# Reading an antibody interface with Fumarase D

The target is Fumarase D from Enterobacteriaceae, possibly a single domain of it. The site is mostly helical, with adjoining loops, and mixes hydrophobic side chains with charges of both signs.

Target sequence: MTNKAKQDEELYQEMCRVVGKVVLEMRDLGQEPKHVVIAGLLRTSLANKNIKRSELTTQAMERVVKALAPTQ

Starting antibody Fv: VH: QVQLVQSGAEVKKPGASVKVSCKASGYTFGDFALSWVRQAPGQGIEWMGWILPFFGLTNYAQKVQGRVTMTTDRSTSTAYMDLRSLRSDDTAVYYCARSGSSKRKIRNKNLGDEVWGQGTTVTVSS VL: DVVMTQSPLSLPVTLGQPASISCRSSQSPDKSDGNTNFNWFQQRPGQSPRRLIYKGSDRESGVPDRFSGSGSGTDFTLKISRVEAEDVGFYYCMQYYDLHYTFGGGTKVEIK

Here is the predicted structure of the unmutated complex.
Amino acid sequence: MTNKAKQDEELYQEMCRVVGKVVLEMRDLGQEPKHVVIAGLLRTSLANKNIKRSELTTQAMERVVKALAPTQ
Amino acid sequence: QVQLVQSGAEVKKPGASVKVSCKASGYTFGDFALSWVRQAPGQGIEWMGWILPFFGLTNYAQKVQGRVTMTTDRSTSTAYMDLRSLRSDDTAVYYCARSGSSKRKIRNKNLGDEVWGQGTTVTVSS
Amino acid sequence: DVVMTQSPLSLPVTLGQPASISCRSSQSPDKSDGNTNFNWFQQRPGQSPRRLIYKGSDRESGVPDRFSGSGSGTDFTLKISRVEAEDVGFYYCMQYYDLHYTFGGGTKVEIK
């Protein structure tokens, strides 16, 4: 497995963790985890420059937003 | 045993800020959502917001939007509620609460119960 | 913008008799898996609140079967079939709509 392939797999696994955590946490609150709502919550968090997160997590969150709620 | 232990009582003047902490134990902090509510003396319960702690995703009640910030520190399993520009009508007992989820999270049954902190009294007076 | 109105505000009851608390909302609660996101909470004197009823009619673990929730649309009811001394305290409805939770103003239950 190449270094590029390992990085791609790591990013995909982080994307799954983002989606999984948000879905389960929303369900625990009794909220419907609609894909546009998840994308909106992630966009708001990404826009907050005071939140520190790894580059991997930031990229994963950005990719999840694109995958769940294409613009317009 | 799942517990939420909140910081102690605070006395503040109008215009100041308060930061209430909520330390979690007995479960994996990032697996469960947290809500903040408050209760003014002799009054009912008012929802302030929730946080999805693993990634820090928040949603705030309209009445406190712009004055409240909810954060987490996963390394210490602690949630924080910071309320700014305090007014006398912010005098209340503030509670954190962890959601219940026994049916959606297949874990120890005791871990699935809803859990409340003991409350933190914040008094805002001139 | 959701307004939740509970009635009565104060409910003196005789021990062993039924009690009924109503909650009317200005907005129908959101649904999740076809279940209305409507809840009832109890707060005994000096204690933190606890949830009694969720999804409109489901009892939380450890809640006695004398408590029941019913209703639909904008009108919901909590009933206690036989009031016991331990049931003294405040009761609050709460609903979820458009990402926000709203509590009712509360009903004080006391033994007369």

Residues are numbered sequentially along each chain, not by an antibody scheme. All structures and binding effects here are computed, not measured. Each round alters the baseline, meaning the best design so far.

## Round 1

Problem: Does light-chain L99->M compromise recognition of the target?

Solution: No, predicted recognition is essentially unaffected. In CDR-L3, leucine rests against target V37, and methionine does the same. One flexible hydrophobic side chain apparently serves as well as another, and the baseline keeps leucine.

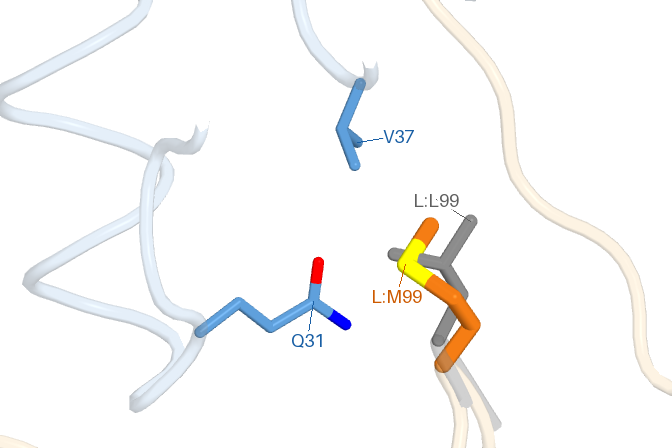
Light-chain L99->M near target Q31 and V37, with the old side chain gray, the new one orange and target residues blue. These views use one predicted model apiece and draw its polar contacts as dashes; the description keeps to bonds found in a majority of the models.

## Round 2

Problem: Is binding enhanced by the light-chain L99->S variant?

Solution: No, modelled binding is essentially unaltered. The small, polar serine gives up target V37, while heavy-chain R104 picks up target L24. Either the V37 contact is worth little or the new one offsets it. Leucine stays.

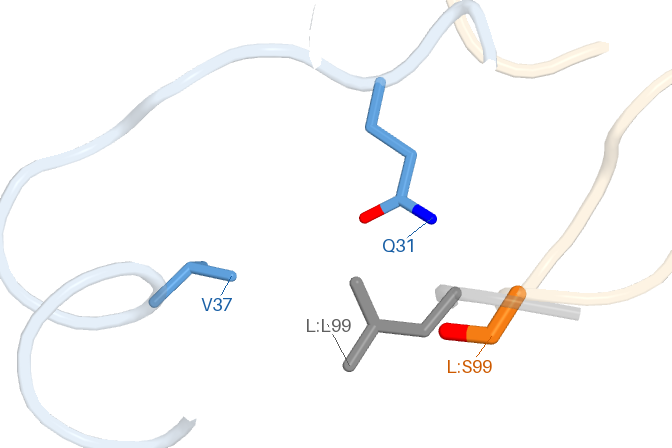
Light-chain L99->S with target Q31 and V37.

## Round 3

Problem: True or false: light-chain S32->L makes the antibody a weaker binder.

Solution: False; predicted binding barely shifts. This CDR-L1 serine hydrogen-bonds to target R27 and E32, whereas leucine lies against target R27, G30, Q31 and E32. Broader packing may repay the lost bonds. The baseline stands.

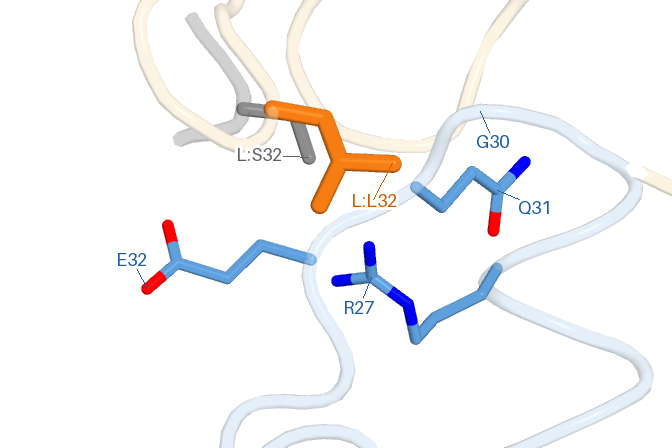
Light-chain S32->L with target R27, G30, Q31 and E32.

## Round 4

Problem: What do you predict for target engagement with heavy-chain D31->W plus light-chain Y96->S?

Solution: Weaker engagement is predicted. In CDR-H1, aspartate forms a salt bridge with target K21, which the neutral tryptophan only grazes. In CDR-L3, tyrosine leans on target Q31, which serine scarcely reaches. Either loss could matter, and the pair is dropped.

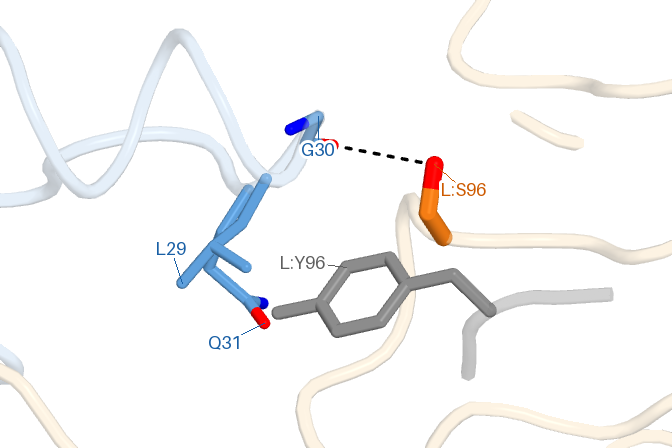
Light-chain Y96->S with target L29, G30 and Q31.

## Round 5

Problem: Is heavy-chain G30->K plus light-chain Y96->N tolerated without loss of affinity?

Solution: Yes, with computed affinity about unchanged. The CDR-H1 glycine hardly meets the target, while lysine puts a positive charge near target K21. Asparagine trades tyrosine's packing for hydrogen bonds to target Q31 and the backbone of target L29. Repulsion and new bonds may cancel, though neither change is tested alone. Neither is kept.

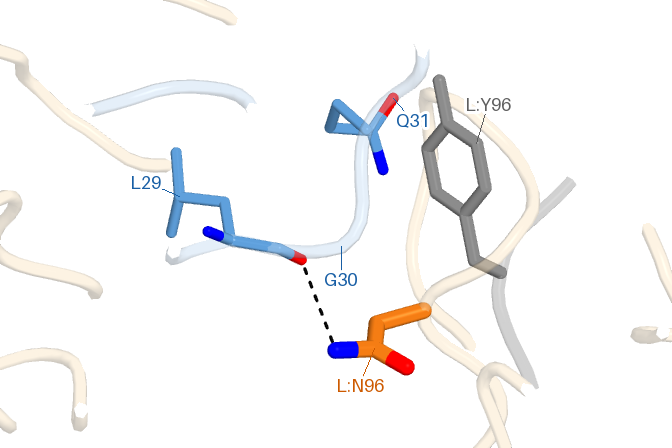
Light-chain Y96->N with target L29, G30 and Q31.

## Round 6

Problem: If you try heavy-chain L52->Y, what outcome for binding do you anticipate?

Solution: A large predicted decline. Both side chains meet target E25 from CDR-H2, but their neighbors rearrange. Heavy-chain W50 loses target L41, and heavy-chain F55 exchanges target R17 and T57 for V22 and L42. The bulkier ring may crowd the loop, although these contacts hardly explain so large a drop. Leucine remains.

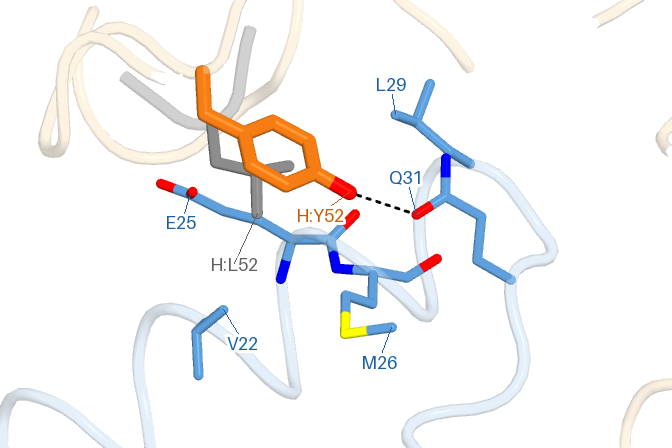
Heavy-chain L52->Y with target V22, E25, M26, L29 and Q31.

## Round 7

Problem: Does light-chain Y101->R compromise recognition of the target?

Solution: No, modelled recognition holds about level. Like the CDR-L3 tyrosine, arginine lies against target L29 and hydrogen-bonds to its backbone. A long side chain bearing a hydrogen-bond donor seems sufficient here. The baseline retains tyrosine.

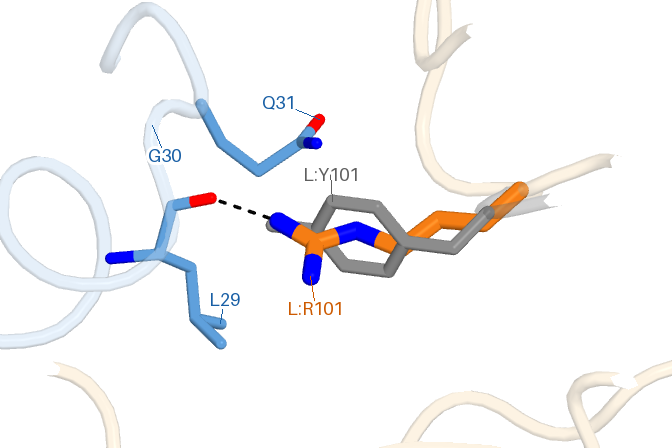
Light-chain Y101->R with target L29, G30 and Q31.

## Round 8

Problem: Is binding enhanced by the heavy-chain S99->F variant?

Solution: Yes, predicted binding is enhanced, and this becomes the baseline. The CDR-H3 serine touches target D28, yet phenylalanine makes no lasting target contact. Instead, the antibody settles into a different pose. Heavy-chain F55 moves from target R17 and V18 to V22 and E25, and heavy-chain W50 leaves target L41. The ring may act indirectly by reshaping the binding surface, since no contact of its own explains the gain.

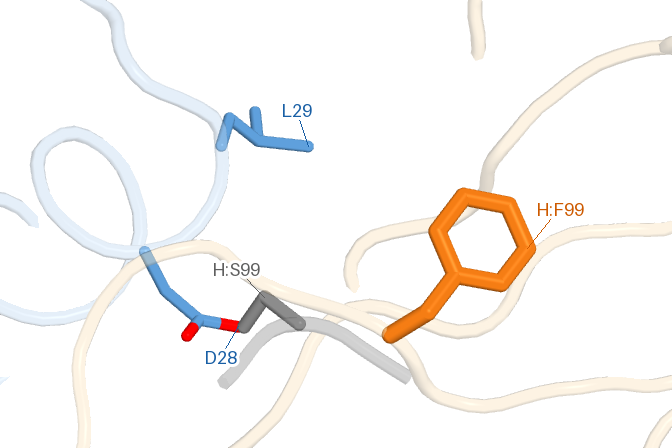
Heavy-chain S99->F with target D28 and L29.

## Round 9

Problem: True or false: light-chain S32->D makes the antibody a weaker binder.

Solution: True, it is predicted to be weaker. Serine's hydrogen bond to target E32 gives way to a salt bridge with target R27 and contact with target G30. That looks attractive, but the new acid adjoins light-chain D33, and heavy-chain R104 now sits near the similarly positive target R27. Crowded like charges may outweigh the bridge. Serine stays.

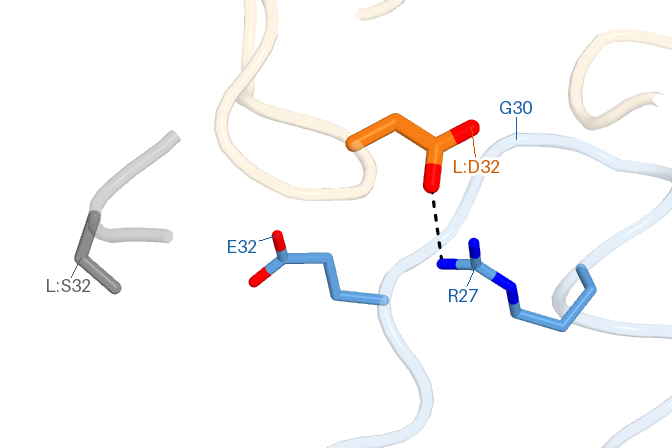
Light-chain S32->D with target R27, G30 and E32, the old binder superimposed on the new pose.

## Round 10

Problem: What consequence do you predict for target engagement from heavy-chain L57->V?

Solution: Stronger engagement is expected, and valine joins the baseline. Both CDR-H2 side chains sit against target L41, T44 and S45. With valine, heavy-chain F55 also reaches target L41 and S45, and light-chain N35 bonds to the backbone of target R27. The shorter side chain may let the loop nestle closer, evidently enough to offset heavy-chain L52 leaving target E25 and light-chain Y101 losing its hydrogen bond.

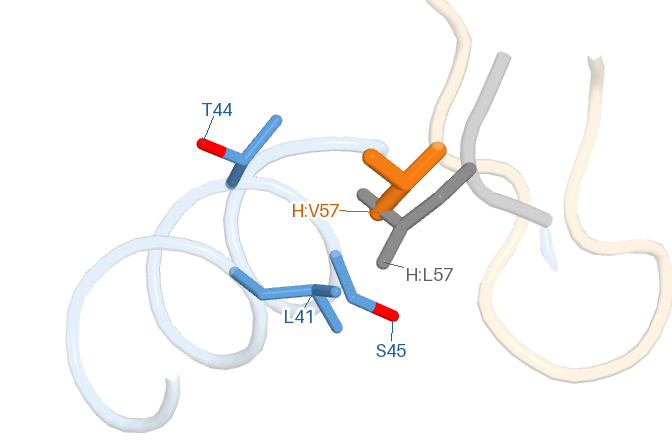
Heavy-chain L57->V with target L41, T44 and S45.

## Round 11

Problem: Is light-chain D33->K tolerated without loss of affinity?

Solution: No, predicted affinity falls. This CDR-L1 aspartate forms a salt bridge with target R27, despite lying near the acidic target E32. Lysine gains a backbone hydrogen bond to E32 but sets a positive charge beside R27. Turning that attraction into repulsion is the likely cost, and the baseline keeps aspartate.

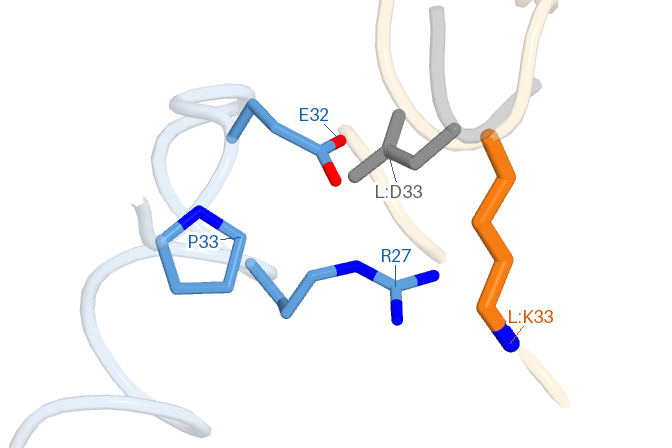
Light-chain D33->K with target R27, E32 and P33.

## Round 12

Problem: If you try heavy-chain W50->L, what do you anticipate for binding?

Solution: Essentially no difference in the prediction. Leucine covers target L29 from CDR-H2, as tryptophan does, which suggests that this hydrophobic contact does not require a large ring. Tryptophan stays.

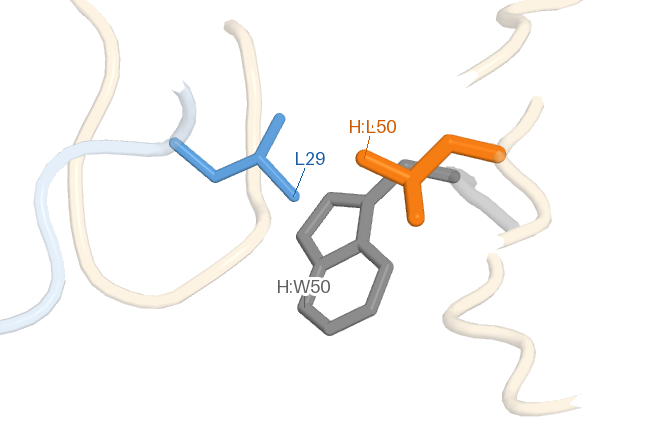
Heavy-chain W50->L with target L29.

## Round 13

Problem: Does heavy-chain G30->D plus light-chain Y96->L compromise recognition of the target?

Solution: No, predicted recognition improves, and both enter the baseline. Aspartate preserves glycine's backbone hydrogen bond to target K21 and may suit that positive neighborhood. Leucine gives up tyrosine's contacts with target G30 and Q31 but keeps target L29, a good hydrophobic match. Elsewhere, heavy-chain R74 in the framework bonds to the backbone of target K52, and heavy-chain S101 swaps bonds to the target backbone for one to the side chain of target D28. The credit belongs to the pair, since neither change is isolated.

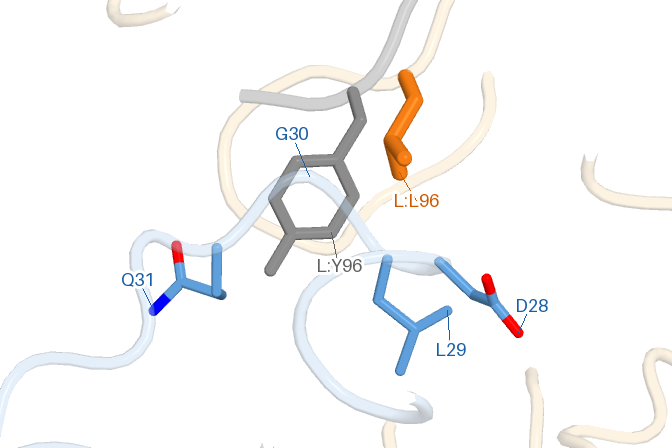
Light-chain Y96->L with target D28, L29, G30 and Q31.

## Round 14

Problem: Is binding enhanced by the heavy-chain D30->E variant?

Solution: No, computed binding is essentially unaltered. Glutamate keeps both the charge and the backbone hydrogen bond to target K21, a bond that should depend little on side-chain length. Aspartate remains.

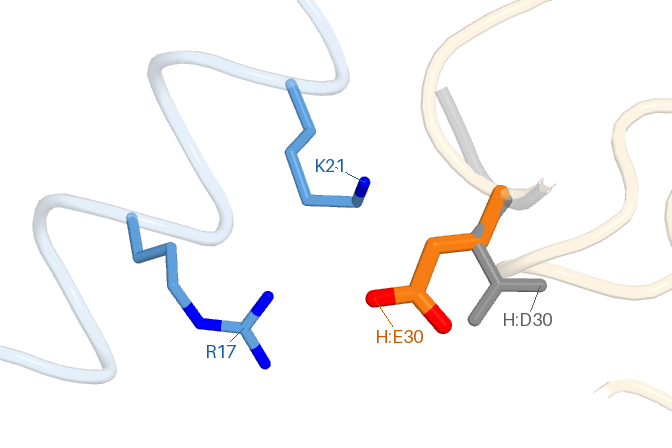
Heavy-chain D30->E with target R17 and K21.

## Round 15

Problem: True or false: heavy-chain S101->D makes the antibody a weaker binder.

Solution: False; modelled binding hardly moves. The CDR-H3 serine hydrogen-bonds to target D28, which aspartate only brushes, and heavy-chain K103 stops resting on target R27. The contacts do not show why these losses cost so little. The baseline keeps serine.

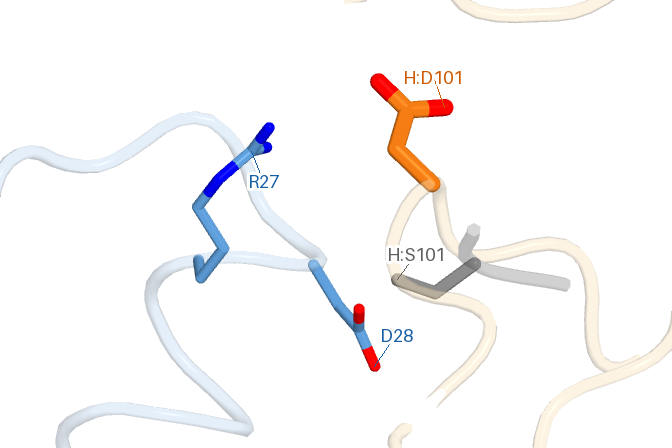
Heavy-chain S101->D with target R27 and D28.

## Round 16

Problem: What do you predict for target engagement with light-chain S32->K?

Solution: Engagement is predicted to stay about the same. In this baseline, serine only skims target E32, and lysine finds no stable partner. Its flexible side chain can plausibly keep its charge in solvent. Serine is retained.

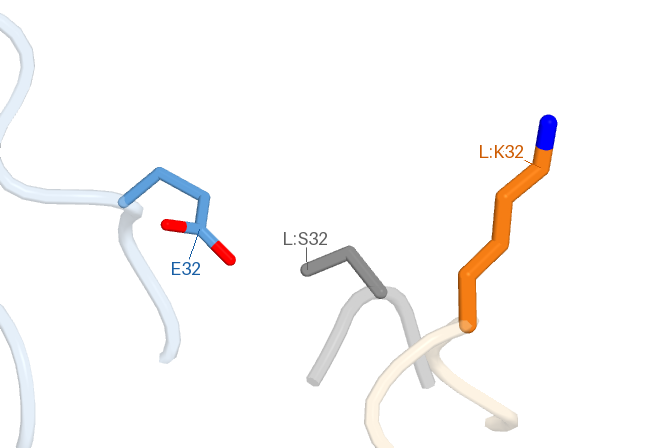
Light-chain S32->K with target E32.

## The resulting design

The best design carries heavy-chain G30->D, L57->V and S99->F with light-chain Y96->L. It is predicted to bind far better than the starting antibody, and its interface is modelled with confidence.

Final sequence: VH: QVQLVQSGAEVKKPGASVKVSCKASGYTFDDFALSWVRQAPGQGIEWMGWILPFFGVTNYAQKVQGRVTMTTDRSTSTAYMDLRSLRSDDTAVYYCARFGSSKRKIRNKNLGDEVWGQGTTVTVSS VL: DVVMTQSPLSLPVTLGQPASISCRSSQSPDKSDGNTNFNWFQQRPGQSPRRLIYKGSDRESGVPDRFSGSGSGTDFTLKISRVEAEDVGFYYCMQLYDLHYTFGGGTKVEIK

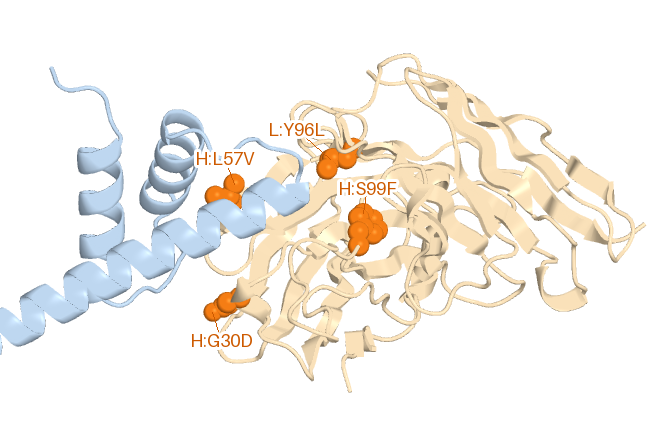
The whole final complex, with the target pale blue, the binder pale orange and side chains that differ from the start as orange spheres.

## What this target wants from a binder

The predictions favor hydrophobic cover in two places. Heavy-chain F54, F55 and V57 lie across the target helices, the latter two meeting target L41 and S45, and compact valine is preferred to leucine at heavy-chain 57. Target L29 is surrounded by heavy-chain W50 and light-chain L96 and Y101, where some substitutions that preserve the packing are tolerated. Phenylalanine is also favored at heavy-chain 99, apparently for its effect on the pose.

Around these patches, the models favor complementary charges: heavy-chain D31 with target K21, light-chain D33 with target R27, and heavy-chain R104 with target D28. Either acid serves at heavy-chain 30, although an improvement is seen only together with light-chain L96. Light-chain 99 and heavy-chain 101 appear permissive in the designs where they are varied.

The predictions argue against tyrosine at heavy-chain 52, lysine at light-chain 33, and heavy-chain W31 combined with light-chain S96. They also disfavor aspartate at light-chain 32, where leucine and lysine are tolerated, so a new salt bridge is best judged together with the charges around it.